# Antibody substitutions against an Ilumatobacter protein

The target is a tetratrico peptide repeat group 5 domain-containing protein from Ilumatobacter, possibly a single domain of it.

Target: MNVVDTEIAELRSEVERNPNDSFLRCNLAQLLASVGDHQAAMLHLGAAMQHARGPVAAGCVVAAIRIVTDDYARLWQLPAPSPDVALLSA

Starting antibody Fv: VH: EVQLVESGGGVVQPGGSLRLSCVASGFSRYHRNMNWVRQAPGKGLEWVAFVMNSPDVKYYAESVRGRFTISRDDSKNTVFLQMDSLRPEDTAIYYCAKFATGAELQGSVQTLHHWGQGTLVTVSS VL: QSALTQPASVSGSPGQSITISCTGTSSDIGGYDFVSWYRQHPGEAPKAIIFDVSKRPSGISNRFSGSKFGNTASLTISGLQAEDEADYYCAADSDGYQLLFGGGTKVTVL

The predicted pose of the binder on its target:
């Protein structure tokens, strides 16, 4: 099992033990996107948003959604996402 | 077993610069946040800055925005606070602090559970 | 001029209960259940004693309890002991991605 697959497996285990940890889900989603599994990445980000219980956590989830959607758009050579970027301060 | 150690404090003149370091040890590599919190002599706590990797997110207190820059070097488990254009009111003990993991605090992840012992910054002419 | 308002000091005798208030706005304490309390003994780093309004980290005595009503959170220390003499800070997340602290309360055991 390569390094990225090992990290994904470890993070899945961490998320199973801590399902409300939005920071762990954001980390896992970015690793899943890095191996092309953007569907699974977005499922974790959806759950992270439901469990984000404050503006710091919510801001981190929004940033992760932006990164994963931009990565998906770049892979498929789609137009950049909307100008909501001003809210995230890229 | 976990530990946070700050360094880089010292005495500087107004308008000067300092770079603080926070070395983390014993933490999971997935525990990727850090905060800086300062305390002026005889005063209370003031949050200064936040950084997270994956995603790359940085937040700053309004009192330091544009003057301070938080950054990290993951290869050294180190977070930095670059402080420029220092003012006498920046005089404080600077702590680095990490949020708890969900395993540590019953699913809560926004409480500063881990603290270093602080490094003193004095801005004086 | 802290974002959250605490009394400057509170005192009590050994064995009594004391309560420290922490008042914010609907954009922080009133809007979220992310109030925490930190104890700081002289010369030491702060230590979290209450999180998520009313929960205690492992190892924190059940003499410490927290609550909130509206925009005001409260920390109660029952069975006051000499080691409780310290500074106490509330903290809350706010709109605008800020972590807010209270000005701190010095607890004196008489």

Numbering is sequential along each chain. Antibody residues are marked VH or VL; unmarked residues are the target's.

The largely helical site offers acidic Glu7 and Glu10 to CDR-H1, a loop around Asp21 to CDR-H3, and hydrophobic Phe23 to CDR-H2 and CDR-H3. VL sits near Arg53, Gly54 and Pro55.

All structures and binding effects here are computed, not measured. Each step modifies the incumbent, the best design so far.

## VH R29K+G102Q

Q: What follows from exchanging one base for another and giving a glycine a side chain?

A: Predicted binding is much stronger, and this becomes the incumbent. In CDR-H3, VH Gln102 keeps glycine's backbone hydrogen bond to Asp21 and adds bonds to the backbones of Asn20 and Asp21. In CDR-H1, VH Lys29 retains the Glu7 salt bridge but loses Glu10. The glutamine amide plausibly drives the gain, though both residues change together and the pose shifts.

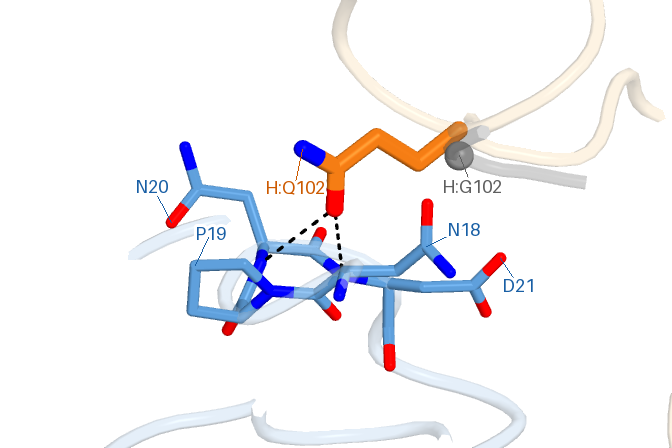
VH G102Q (old side chain gray, new orange) with target Asn18, Asn20 and Asp21 (blue). Only one of the repeated predictions is pictured each time, with dashes for its possible hydrogen bonds; the text goes by what most predictions agree on, which may be fewer bonds.

## VH Y59F+Q102I, VL Y32E+D93T

Q: How does a less polar VH fare with a relocated VL charge?

A: It scores below the incumbent. VH Ile102 has no amide, and the loop hydrogen bonds disappear. VH Phe59 in CDR-H2 leaves Ala58, while VL Glu32 and VL Thr93 give up close contact with Arg53. Any of these losses could matter.

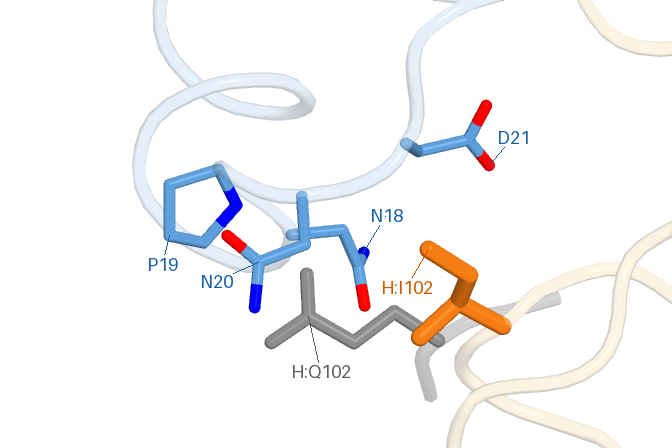
VH Q102I with target Asn18, Asn20 and Asp21.

## VH H31P, VL F34L

Q: What do proline in CDR-H1 and leucine in CDR-L1 do?

A: They are expected to hurt. VH His31 hydrogen-bonds to Asp21 and lies against Phe23 and Leu24; proline, which cannot donate a hydrogen bond, keeps none of this. VL Leu34 retains Arg53 but loses His51, and the antibody repositions.

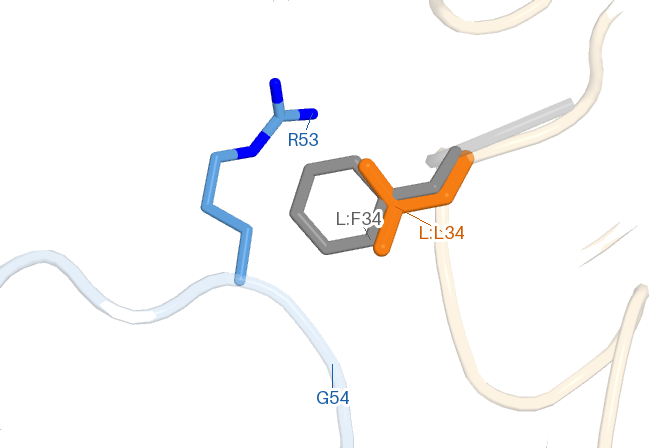
VL F34L with target Arg53 and Gly54, the old binder overlaid on the new pose.

## VH F50V+D56G

Q: What happens when two CDR-H2 residues shrink?

A: Predicted binding is far weaker. VH Val50 lacks the ring that reaches Pro55 and Val56, and VH Gly56 cannot form aspartate's salt bridge to Arg66. The pose also moves.

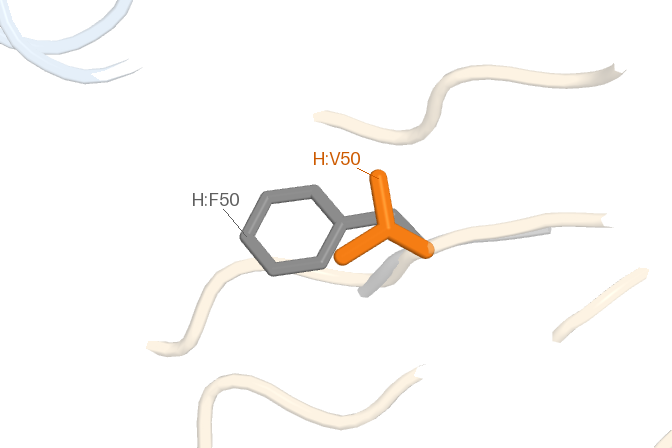
VH F50V, the old binder overlaid on the new pose.

## VH T101S, VL Y97W

Q: How about a smaller CDR-H3 residue and a larger CDR-L3 ring?

A: The design scores about level, so the incumbent stays. VH Ser101 only grazes Asp21, as threonine does. VL Trp97 keeps Ala58 and trades Gly54 and Ala57 for Val61, apparently an even exchange.

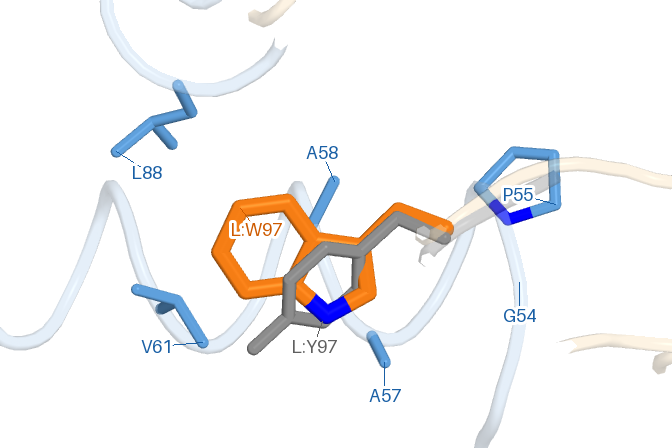
VL Y97W with target Gly54, Ala57, Ala58 and Val61.

## VH A103D, VL G96D

Q: What does an added acid in each CDR3 do?

A: This is a poorer predicted binder. Local contacts do not explain it: VH position 103 still skims Asn18, and VL position 96 still has no steady partner. Elsewhere, VH Asp56 loses its Arg66 salt bridge, a possible indirect cost.

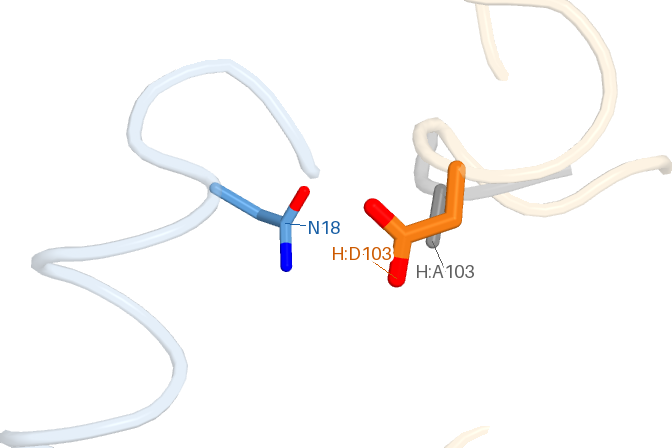
VH A103D with target Asn18.

## VH Y30N+F50V

Q: What if aromatics in CDR-H1 and CDR-H2 become smaller residues?

A: The result scores far below the incumbent. In a shifted pose, VH Asn30 keeps Leu11 and Leu24 and bonds to Glu14, but loses tyrosine's contacts with Glu7, Glu10 and Asn27. VH Val50 again loses Pro55 and Val56. Both designs containing it suffer heavily, suggesting the ring matters, although neither isolates it.

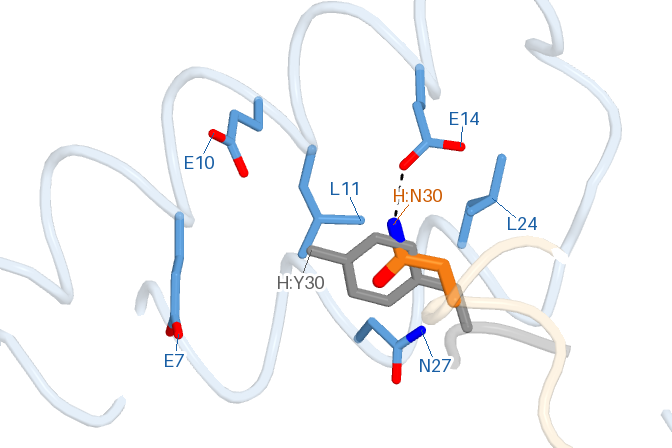
VH Y30N with target Glu10, Leu11, Glu14 and Leu24.

## VH N33W+Y59H+Q102A, VL G96F

Q: How does redistributing bulk across four loops turn out?

A: Predicted binding is much weaker. VH Ala102 keeps the backbone bond to Asp21 but lacks glutamine's side-chain bonds. VH Trp33 meets Phe23 as asparagine does, yet nearby VH His31 loses packing, perhaps through crowding. VH His59 adds Val85, and VL Phe96 merely brushes Ser89.

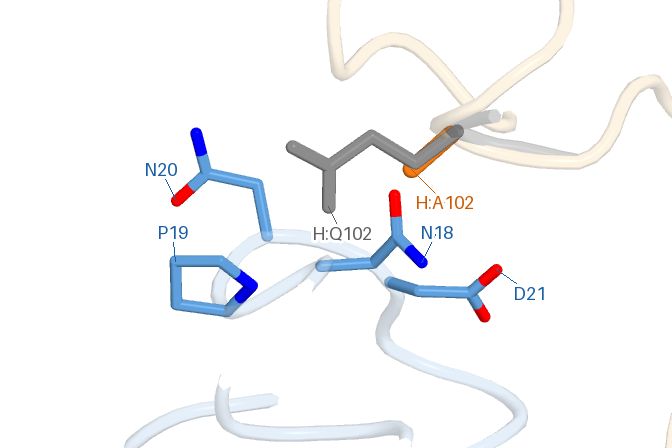
VH Q102A with target Asn18, Asn20 and Asp21.

## VH A103Y, VL Q98L

Q: What do tyrosine and leucine do at peripheral CDR3 positions?

A: They are expected to hurt considerably. VH Tyr103 gains a hydrogen bond to Arg17, while VL Leu98 loses faint contact with Gly54 and Pro55. The pose changes and VH Tyr30 leaves Leu24 and Asn27, which may outweigh the new bond.

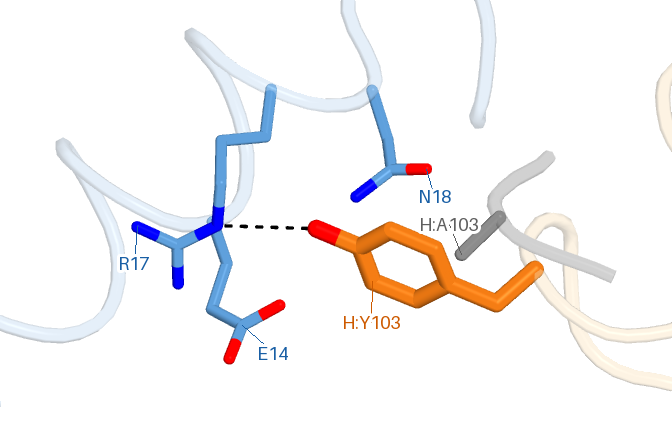
VH A103Y with target Glu14, Arg17 and Asn18.

## VH K58Q, VL S94D

Q: What comes of making CDR-H2 and CDR-L3 more negative?

A: This is a better predicted binder and the new incumbent. Direct contacts explain little: VH Gln58 only just reaches Asp84, and VL Asp94 preserves serine's backbone bond to Gly54. VH Pro55 settles against Gly59 and Ala63, which may help, although its neighbours lose contacts.

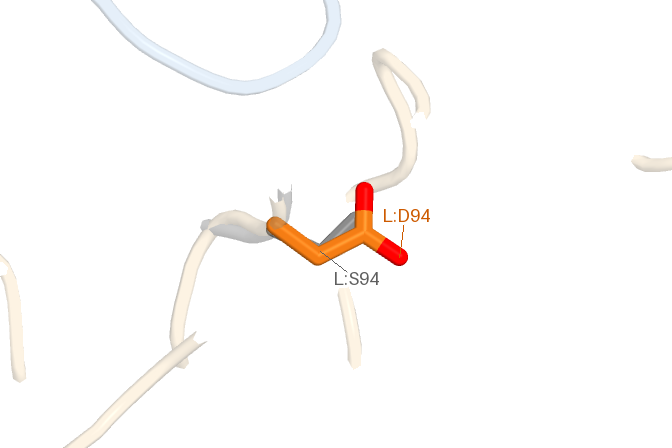
Close-up of VL S94D.

## VH Y30W+T101Y

Q: How do bulkier residues in CDR-H1 and CDR-H3 fare?

A: Predicted binding is weaker. VH Trp30 keeps tyrosine's packing partners and hydrogen-bonds to Glu10 instead of Glu7. VH Tyr101 stays at the fringe of Asp21. These contacts offer no clear cause.

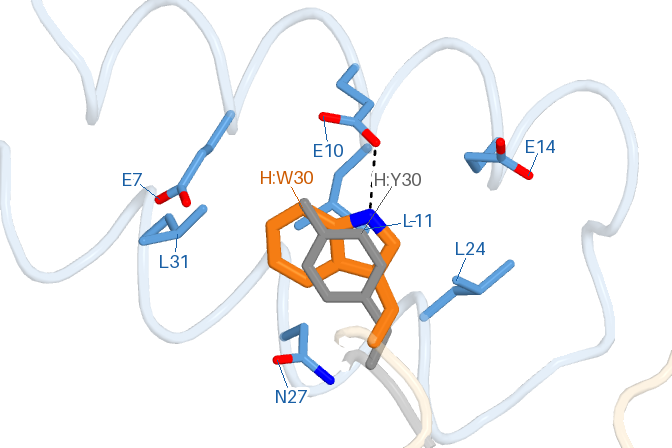
VH Y30W with target Glu7, Glu10, Leu24 and Asn27.

## VH H31Y, VL Y32R

Q: What if CDR-H1 gains a tyrosine and CDR-L1 exchanges one for arginine?

A: Predicted binding is essentially unchanged, and the incumbent remains. VH Tyr31 reproduces histidine's contacts, including the Asp21 bond, so either polar ring seems to fit. VL Arg32 loses contact with like-charged Arg53, perhaps offset by a salt bridge from VH Lys29 to Glu10.

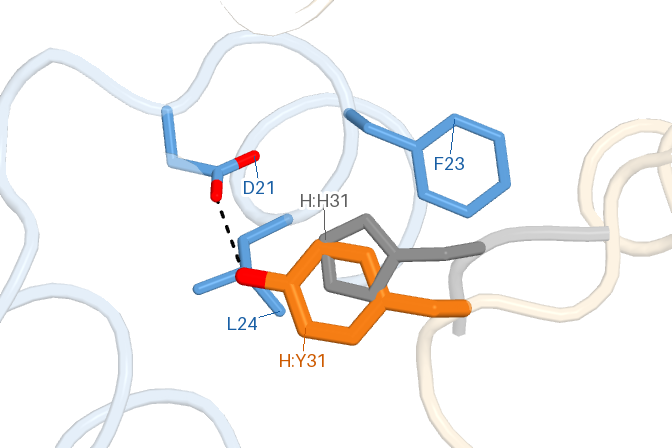
VH H31Y with target Asp21, Phe23 and Leu24.

## VH Y30E, VL Y32F+D95N+L99I

Q: What follows from a CDR-H1 acid and three conservative VL substitutions?

A: The design scores far below the incumbent. Its placement is too uncertain to read contacts from. VH Glu30 might be repelled by Glu7 and Glu10, but the VL substitutions could also contribute.

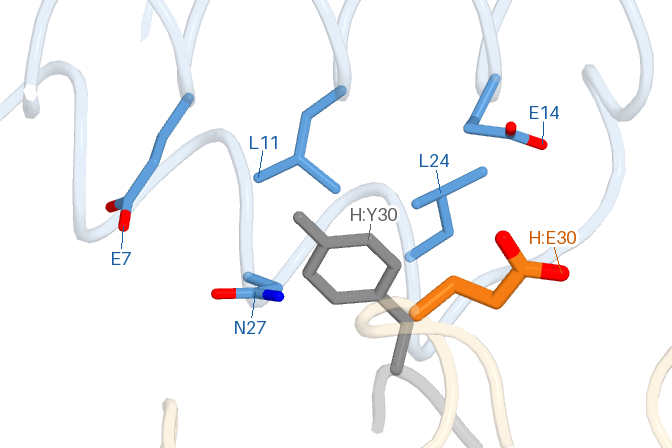
VH Y30E with target Glu7, Leu11 and Leu24.

## VH S54A+F99Y+T111V, VL Y97F

Q: What happens when three hydroxyls go and another appears?

A: Predicted binding is stronger, making this the incumbent. In CDR-H2, VH Ala54 rests against Asn27 instead of hydrogen-bonding to it. In CDR-H3, VH Tyr99 keeps Phe23 and Val56, while VH Val111 remains without a steady partner. VL Phe97 drops Gly54 but keeps nonpolar Ala57, Ala58 and Val61. Burying fewer polar groups may help, though no substitution is tested alone.

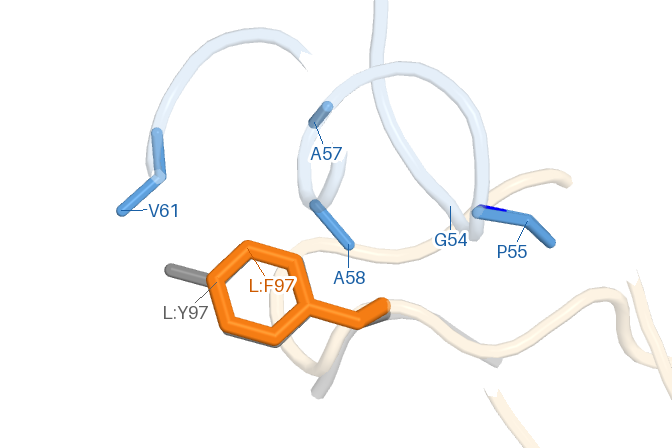
VL Y97F with target Ala57, Ala58 and Val61.

## VH P55A, VL F97T

Q: What does removing rings from CDR-H2 and CDR-L3 do?

A: It yields a much poorer predicted binder, with an altered pose. VH Ala55 replaces proline's fit against Gly59, Val62 and Ala63 with glancing contacts. VL Thr97 touches Pro55 instead of Ala57, Ala58 and Val61. Reduced nonpolar coverage of this helix is a likely cause.

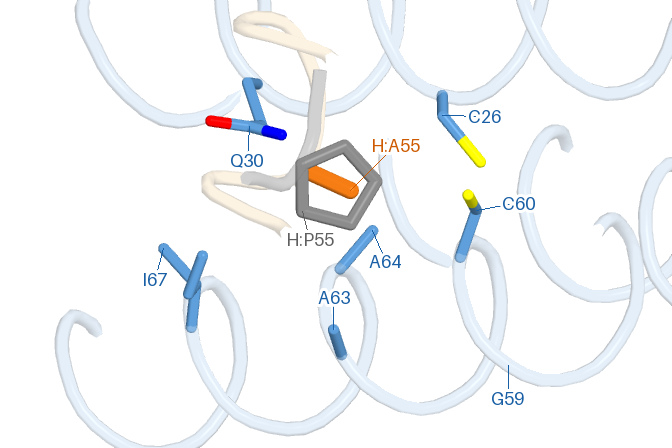
VH P55A with target Gly59, Cys60 and Ala63.

## VL F34W+F97M

Q: How do tryptophan and methionine compare with two phenylalanines?

A: Together they are expected to hurt. VL Trp34 adds Gln50, but flexible VL Met97 keeps only Ala58, and VL Asp94 loses its Gly54 bond. A ring at VL position 97 may support CDR-L3 better.

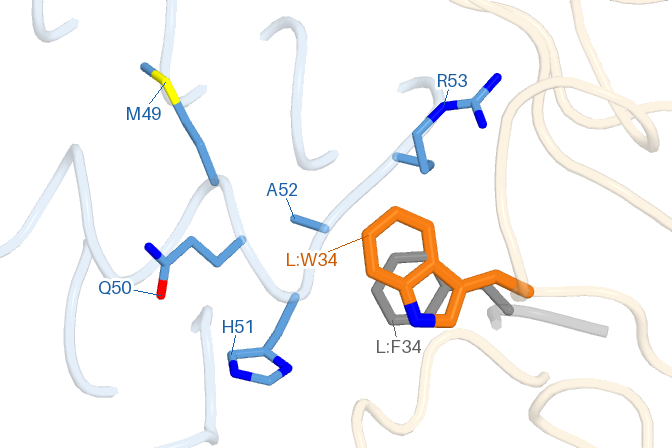
VL F34W with target Gln50, His51 and Arg53.

## VH R29K+S54A+K58Q+F99Y+G102Q+T111V, VL S94D+Y97F

These retained substitutions give the best design, with predicted binding far stronger than at the start.

Final design: VH: EVQLVESGGGVVQPGGSLRLSCVASGFSKYHRNMNWVRQAPGKGLEWVAFVMNAPDVQYYAESVRGRFTISRDDSKNTVFLQMDSLRPEDTAIYYCAKYATQAELQGSVQVLHHWGQGTLVTVSS VL: QSALTQPASVSGSPGQSITISCTGTSSDIGGYDFVSWYRQHPGEAPKAIIFDVSKRPSGISNRFSGSKFGNTASLTISGLQAEDEADYYCAADDDGFQLLFGGGTKVTVL

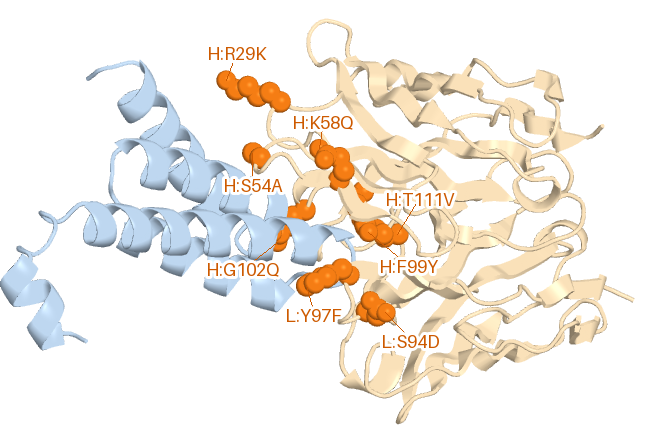
The final complex, target pale blue and antibody pale orange, with substituted side chains as orange spheres.

The predictions favor glutamine at VH 102 to hydrogen-bond with the Asn20–Asp21 backbone, tyrosine at VH 30 spanning Glu7 and nearby leucines, and a hydrogen-bonding ring at VH 31. A base at VH 29 pairs with Glu7. The nonpolar surface of Phe23 and the Pro55–Ala63 helix appears best served by aromatics at VH 50, VH 99 and VL 97, with proline at VH 55.

They disfavor shrinking these anchors, putting an acid at VH 30 or proline at VH 31, and adding bulk or negative charge at VH 103. Because every step combines substitutions, each positional preference remains an inference.